Q: The target is a DUF2299 family protein from a Candidatus Helarchaeota archaeon, possibly just one domain of it: MDRKQVEKKIKDWCMDEGIFKIKRPSDPKTDFIIDLTYPFNHPRPMSFVVLVPKERDLLKIICGTKISPPHLQCLKKPEIRQRFLQTFTKNMLFIQVIHSIKHEKNVPVFWELSDQIYFDGLNKNEFFKAIRKVYFAAISAILLLNELCTPGEIAKTTPEMDHIPFYG

The starting design is an 85-residue minibinder: GEEEYQEVAYKVYEGFKKDNVTEEEIIEFLKVFLEQGPEEEIKIYKNFARDFFIDANKYIKKNKVSEELKKLFKEGVEFYKKNFQ

A model of the two together, with the target as the first chain:
Amino acid sequence: MDRKQVEKKIKDWCMDEGIFKIKRPSDPKTDFIIDLTYPFNHPRPMSFVVLVPKERDLLKIICGTKISPPHLQCLKKPEIRQRFLQTFTKNMLFIQVIHSIKHEKNVPVFWELSDQIYFDGLNKNEFFKAIRKVYFAAISAILLLNELCTPGEIAKTTPEMDHIPFYG
Amino acid sequence: GEEEYQEVAYKVYEGFKKDNVTEEEIIEFLKVFLEQGPEEEIKIYKNFARDFFIDANKYIKKNKVSEELKKLFKEGVEFYKKNFQ
Repeated sequence: MDRKQVEKKIKDWCMDEGIFKIKRPSDPKTDFIIDLTYPFNHPRPMSFVVLVPKERDLLKIICGTKISPPHLQCLKKPEIRQRFLQTFTKNMLFIQVIHSIKHEKNVPVFWELSDQIYFDGLNKNEFFKAIRKVYFAAISAILLLNELCTPGEIAKTTPEMDHIPFYG
Repeated sequence: GEEEYQEVAYKVYEGFKKDNVTEEEIIEFLKVFLEQGPEEEIKIYKNFARDFFIDANKYIKKNKVSEELKKLFKEGVEFYKKNFQ
């Protein structure tokens, strides 16, 4: 796919599927950054970021999640934290998504899940396959936290994207 | 136009994201939304507008705000319900 056409096609596909949210201002390191809300017409959609680095012929699809206060409290227990990190890492390897975890004082506070598609493999089908793959990975991480932590303090947690990936 | 709408929208979006939004930024977006919201090209920002009204409602509940903001917010919500759903 031609680099100059990528933004228009991604924007058009996201508008057609009803998940487009807003385009960010230009950044010196990216051609474009678009925020999405996925899935469409869902009670608890997740925020996604889609971007193209200026120096690369690929699209990045990114979903970042700030860990909620009740889950943070739970992860302060070293036994639960170790189980979470081990299972989380194994699951992301099996799903084949790129992951990173930000820690504060040895407690996970934020994770980022992503995939990337080179322009020569980019079409509508592959784009939405990657979106779904990252989405299911994010759901698996939330379900894992709910399984390991006390349900009464966790039930209201909703993923947020107000802590944007380092490209945005 | 769409560019002006997007510029004002992103400004208030950043304010909410960084938890330093001002009442003036919220009012500015509400005015642009009410002025330009009927336009066909603005309907693509439906998801942004929904999230904006959720965030602005939280701001109004937590802060002492002007009567102007309260009035524009009510008008904005009614307009959104009629035109974006």

Where do they meet?

A: The site comprises the target's helical K11 and M15, strand residues K21, I22, K23 and D35, and loop residues G18, I19, F20, R24 and P25. Every structure and outcome here comes from computation, with no affinity measured.

On the binder's first helix, E2 forms a salt bridge with target K11, Q6 hydrogen-bonds to the backbone of target K23, Y10 lies against target I22, R24 and P25, and K17 sits near the like-charged target R24. Binder loop residues I44 and Y45 touch target M15 and F20, respectively. On the third helix, N47 hydrogen-bonds to the backbone of target G18 and F20, F48 covers target K21 and I22, and D51 pairs with target K21.

Q: What does the binder swap Q6S do?

A: Predicted binding is stronger. Serine gives up the hydrogen bond to target K23 and only grazes I22 and K23, but the pose shifts and binder Y13 comes to rest on target I22. A smaller side chain may let the helix settle more favorably. This becomes the current lead.

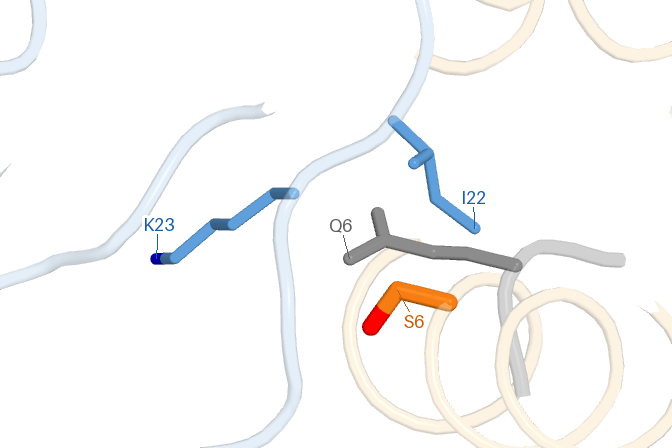
Q6S beside target I22 and K23, with the old side chain gray, the new one orange and target residues blue. Only one of the repeated predictions is pictured each time, with dashes for its possible hydrogen bonds; the text goes by what most predictions agree on, which may be fewer bonds.

Q: What about F48E, on the third helix?

A: Predicted binding is far weaker, and the swap is dropped. Phenylalanine lay against target K21 and I22, whereas with glutamate no reliable pose emerges. Despite the nearby lysine, this spot probably needs a nonpolar surface against I22 and the lysine's carbon chain.

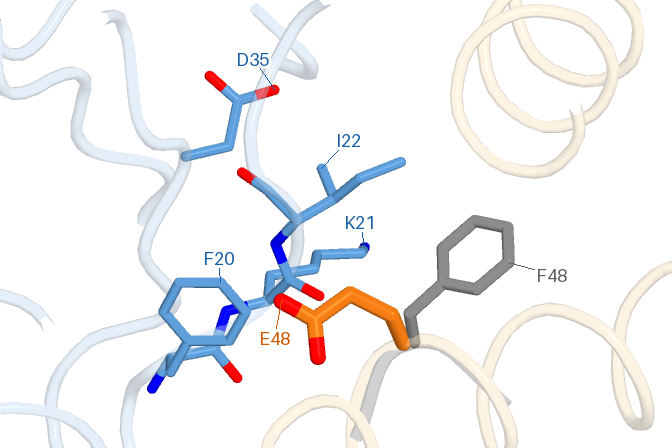
F48E laid onto the earlier pose, with target F20, K21, I22 and D35.

Q: And E2K with K17F, both on the first helix?

A: The pair makes predicted binding weaker, so the current lead stays. K2 loses the salt bridge to target K11. Phenylalanine removes the like charge near target R24, but in the shifted pose it merely brushes target K66. The lost bridge may matter, though neither swap is tested alone.

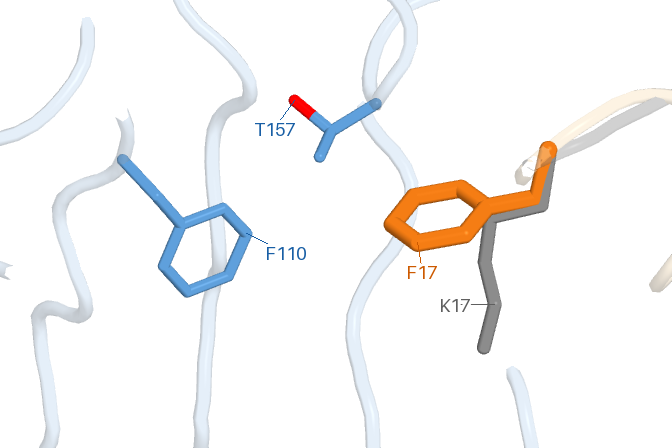
K17F with target F110 and T157, the old binder laid onto the new pose.

Q: How does E2K fare with F48P?

A: Far weaker binding is predicted, and neither is kept. The variant has no dependable pose. It gives up both the acid facing target K11 and the ring over target K21 and I22, and proline can also disrupt a helix. The blame cannot be divided.

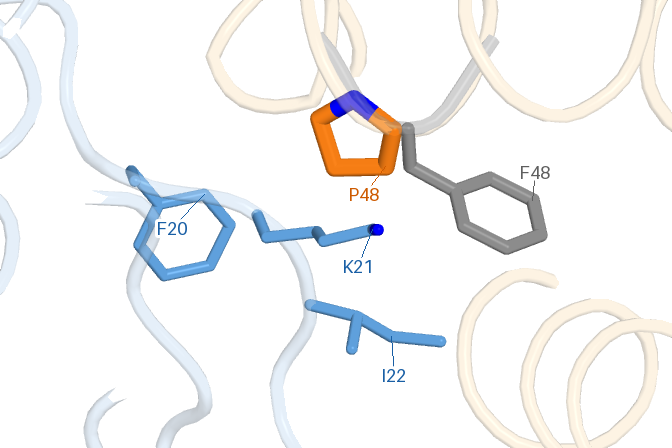
F48P laid onto the earlier pose, with target F20, K21 and I22.

Q: What happens with Y10W and F73Y?

A: Together they give stronger predicted binding and become the current lead. W10 meets target I22, R24 and P25 as tyrosine did, and its broader ring may cover them better. Position 73, on the fourth helix, has no lasting target contact before or after. Meanwhile binder Y13 leaves target I22, and binder K17 is no longer near target R24. Tryptophan is a plausible cause, but the credit belongs to the pair.

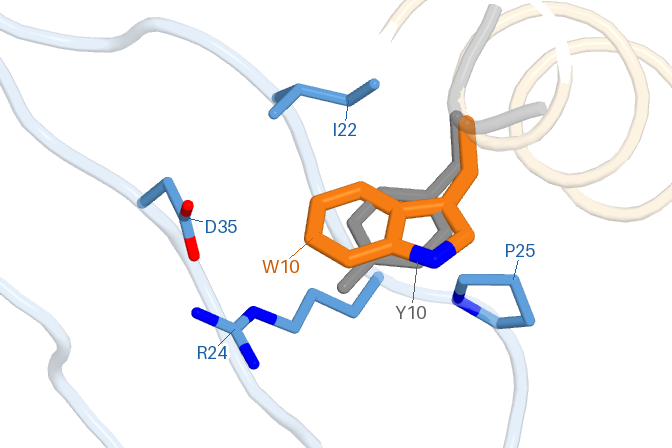
Y10W with target I22, R24, P25 and D35.

Q: How about W10D with F48Q?

A: Predicted binding becomes much weaker, and the pair is discarded. The rings that covered target K21, I22, R24 and P25 give way to smaller polar groups, and the binder cannot be placed with confidence. Lost nonpolar cover is a likely reason, without singling out either swap.

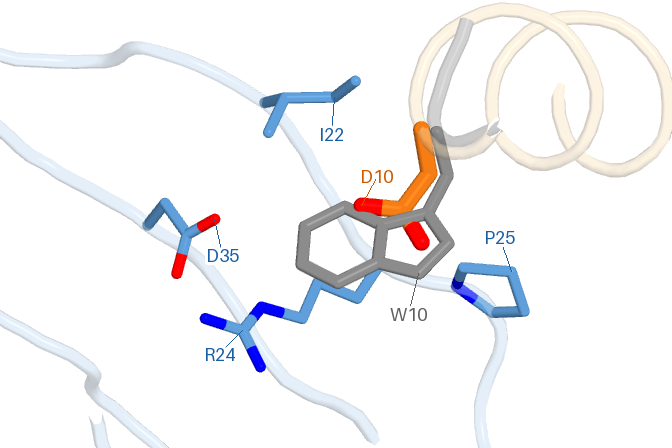
W10D with target I22, R24, P25 and D35.

Q: What does D51K do on the third helix?

A: It leaves predicted binding far weaker, so D51 stays. Aspartate formed a salt bridge with target K21. Lysine holds no consistent contact, and the binder adopts a different pose. Replacing an attraction with two facing positive charges probably disfavors the original arrangement.

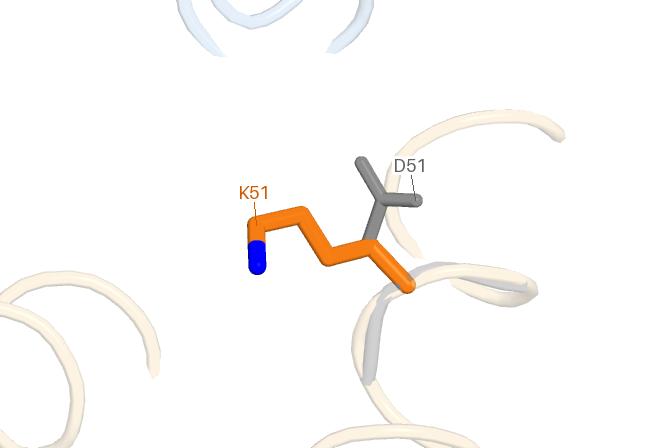
D51K with the old binder laid onto the new pose, where no target residue is close enough to draw.

Q: And Y13L, on the first helix?

A: This trial yields stronger predicted binding and a new current lead. Tyrosine leaned on target K21, while leucine only skims K21 and I22. The contacts do not explain the gain, though leucine's smaller size or its liking for helices might help.

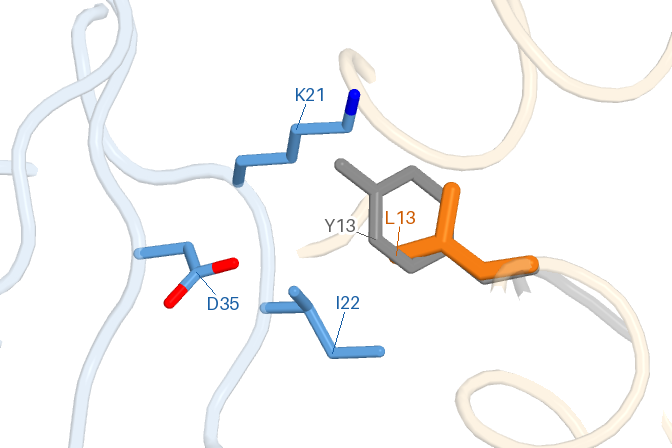
Y13L with target K21, I22 and D35.

Q: What comes of V32L with I44A?

A: Predicted binding is about the same, and the current lead stands. Position 32, on the second helix, makes no regular target contact with either residue. In the loop, I44 touched target K11, M15 and F20, and alanine keeps M15 and F20.

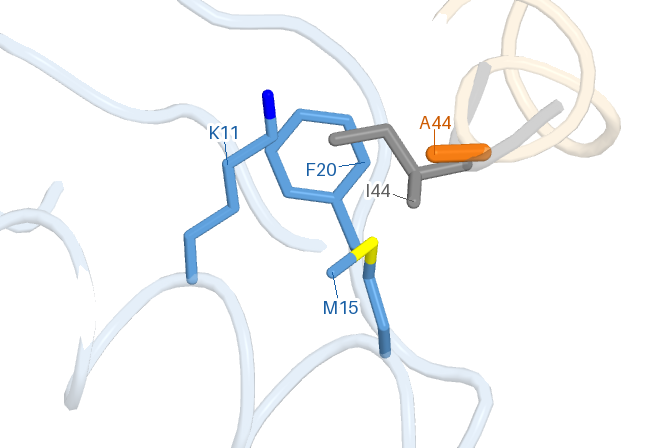
I44A, from the trial with V32L, beside target K11, M15 and F20.

Q: And I44A alone?

A: Again there is little change in predicted binding, and I44 is retained. Alanine loses target K11 but still reaches M15 and F20, so isoleucine's extra bulk seems dispensable. The comparison also suggests that V32L had little effect.

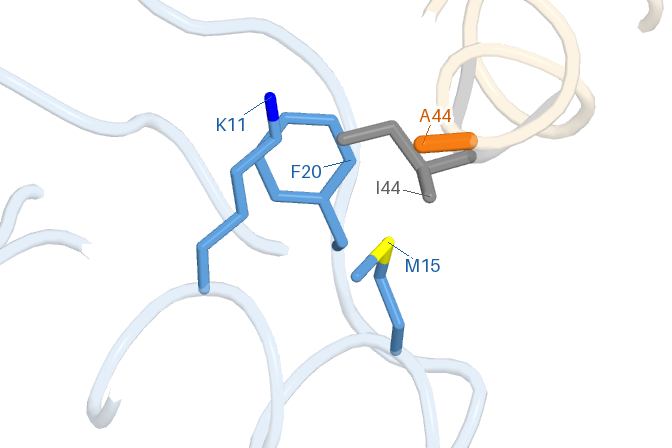
I44A with target K11, M15 and F20.

Q: What about N47Q, on the third helix?

A: Weaker binding is predicted, so asparagine stays. N47 hydrogen-bonded to the backbone of target G18 and F20, but glutamine makes only glancing contact with F20. The amide is the same, yet one more carbon probably puts it out of register with backbone atoms that have little freedom to adjust.

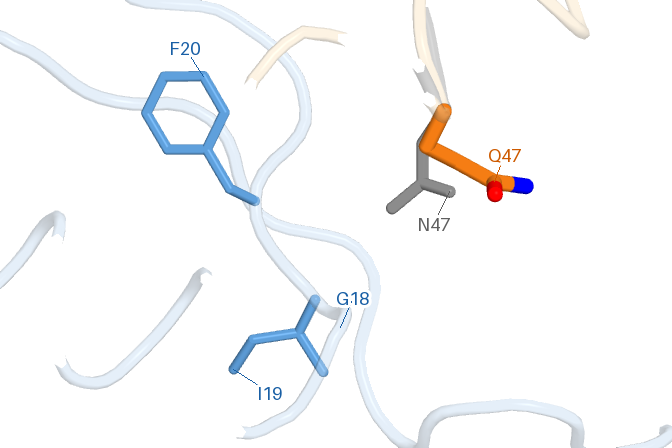
N47Q with target G18, I19 and F20.

Q: How do F48Y and D51E do together?

A: Predicted binding holds roughly level, and the pair is not adopted. Y48 lies against target K21 and I22 as phenylalanine did. E51 keeps the salt bridge and also rests along target K21. Preserving the ring and the negative charge appears sufficient, perhaps because a flexible lysine can accommodate a longer partner.

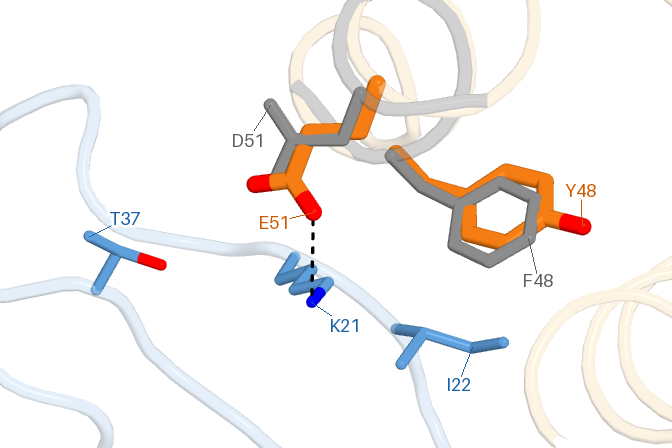
F48Y and D51E with target K21, I22 and T37.

Q: What happens when E7K accompanies I44A?

A: Predicted binding hardly moves, leaving the current lead in place. On the first helix, K7 touches target P25 just as glutamate did. A44 again keeps target M15 and F20 while losing K11, and binder D51 now also nestles against target K21. Since I44A alone is neutral, the charge at position 7 seems unimportant, as suits a contact with uncharged proline.

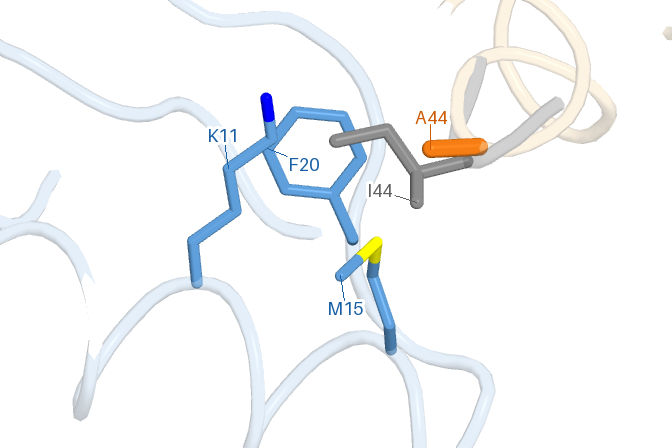
I44A, from the trial with E7K, beside target K11, M15 and F20.

Q: What does S6M do?

A: The prediction is for much weaker binding, so serine remains. S6 lightly touched target I22, K23 and P25, whereas methionine just grazes K23 in a shifted pose. The binder loses E2's bridge to target K11, E7's contact with target P25 and I44's with target F20, and its K17 returns near target R24. A new hydrogen bond from binder R50 to target T37 and added contact between binder D51 and target K21 do not compensate. The longer side chain may push the helix out of place.

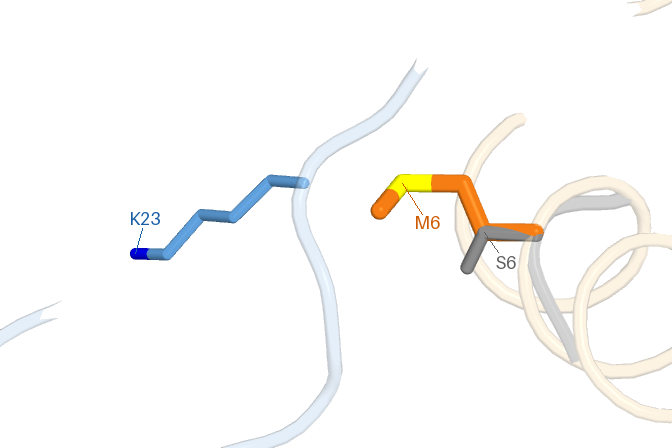
S6M with target K23, the old binder laid onto the new pose.

Q: And S6L with Y45G?

A: Predicted binding is far weaker here, and both are dropped. No trustworthy pose is found. Leucine adds bulk where serine skimmed the target, while glycine removes the ring that lay on target F20 and I22 and may loosen the binder's loop. Either or both could be responsible.

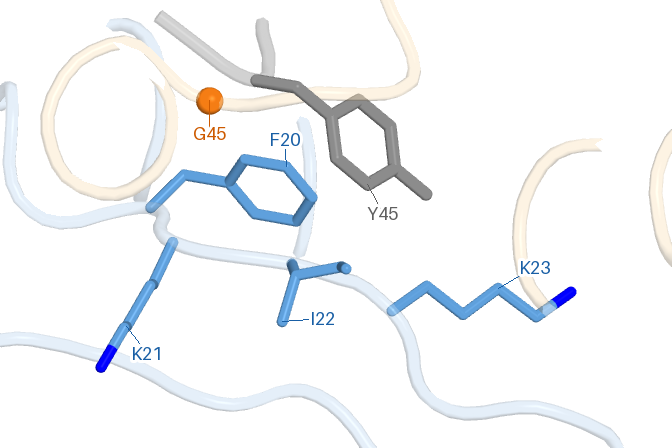
Y45G with target F20, K21, I22 and K23.

Q: Which design is best overall?

A: The one carrying Q6S, Y10W, Y13L and F73Y. Its predicted binding is far stronger than the starting design's, and its modelled interface is confident. Its sequence is: GEEEYSEVAWKVLEGFKKDNVTEEEIIEFLKVFLEQGPEEEIKIYKNFARDFFIDANKYIKKNKVSEELKKLYKEGVEFYKKNFQ

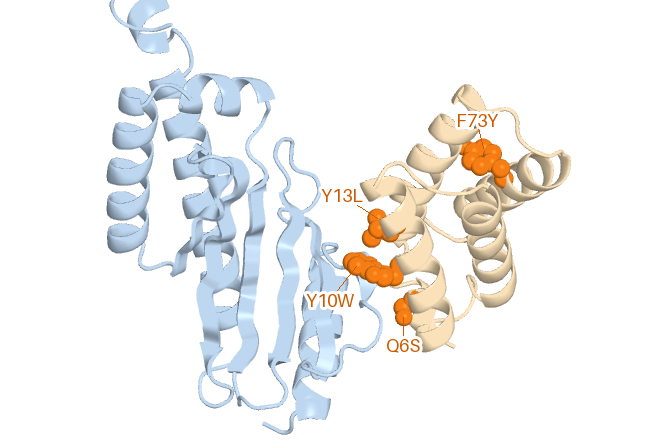
The final complex, with the target pale blue, the binder pale orange and side chains that differ from the start as orange spheres.

Q: What does this target want from a binder?

A: The predictions favor aromatic cover along the target's stretch from F20 to P25. In the binder, that means phenylalanine or apparently tyrosine at 48, over target K21 and I22. W10, over target I22, R24 and P25, and Y45, over target F20 and I22, also look worth keeping, though both are changed only alongside other swaps.

Around those rings, the predictions favor an acid at binder 51 for target K21, asparagine at 47 for the backbone of target G18 and F20, and probably glutamate at 2 for target K11. Small serine suits binder position 6, and leucine is preferred to tyrosine at 13. Position 44 tolerates alanine, and 7 seems to accept either charge.

They argue against bulk at binder 6, a longer amide at 47, a positive charge at 51 and loss of the ring at 48.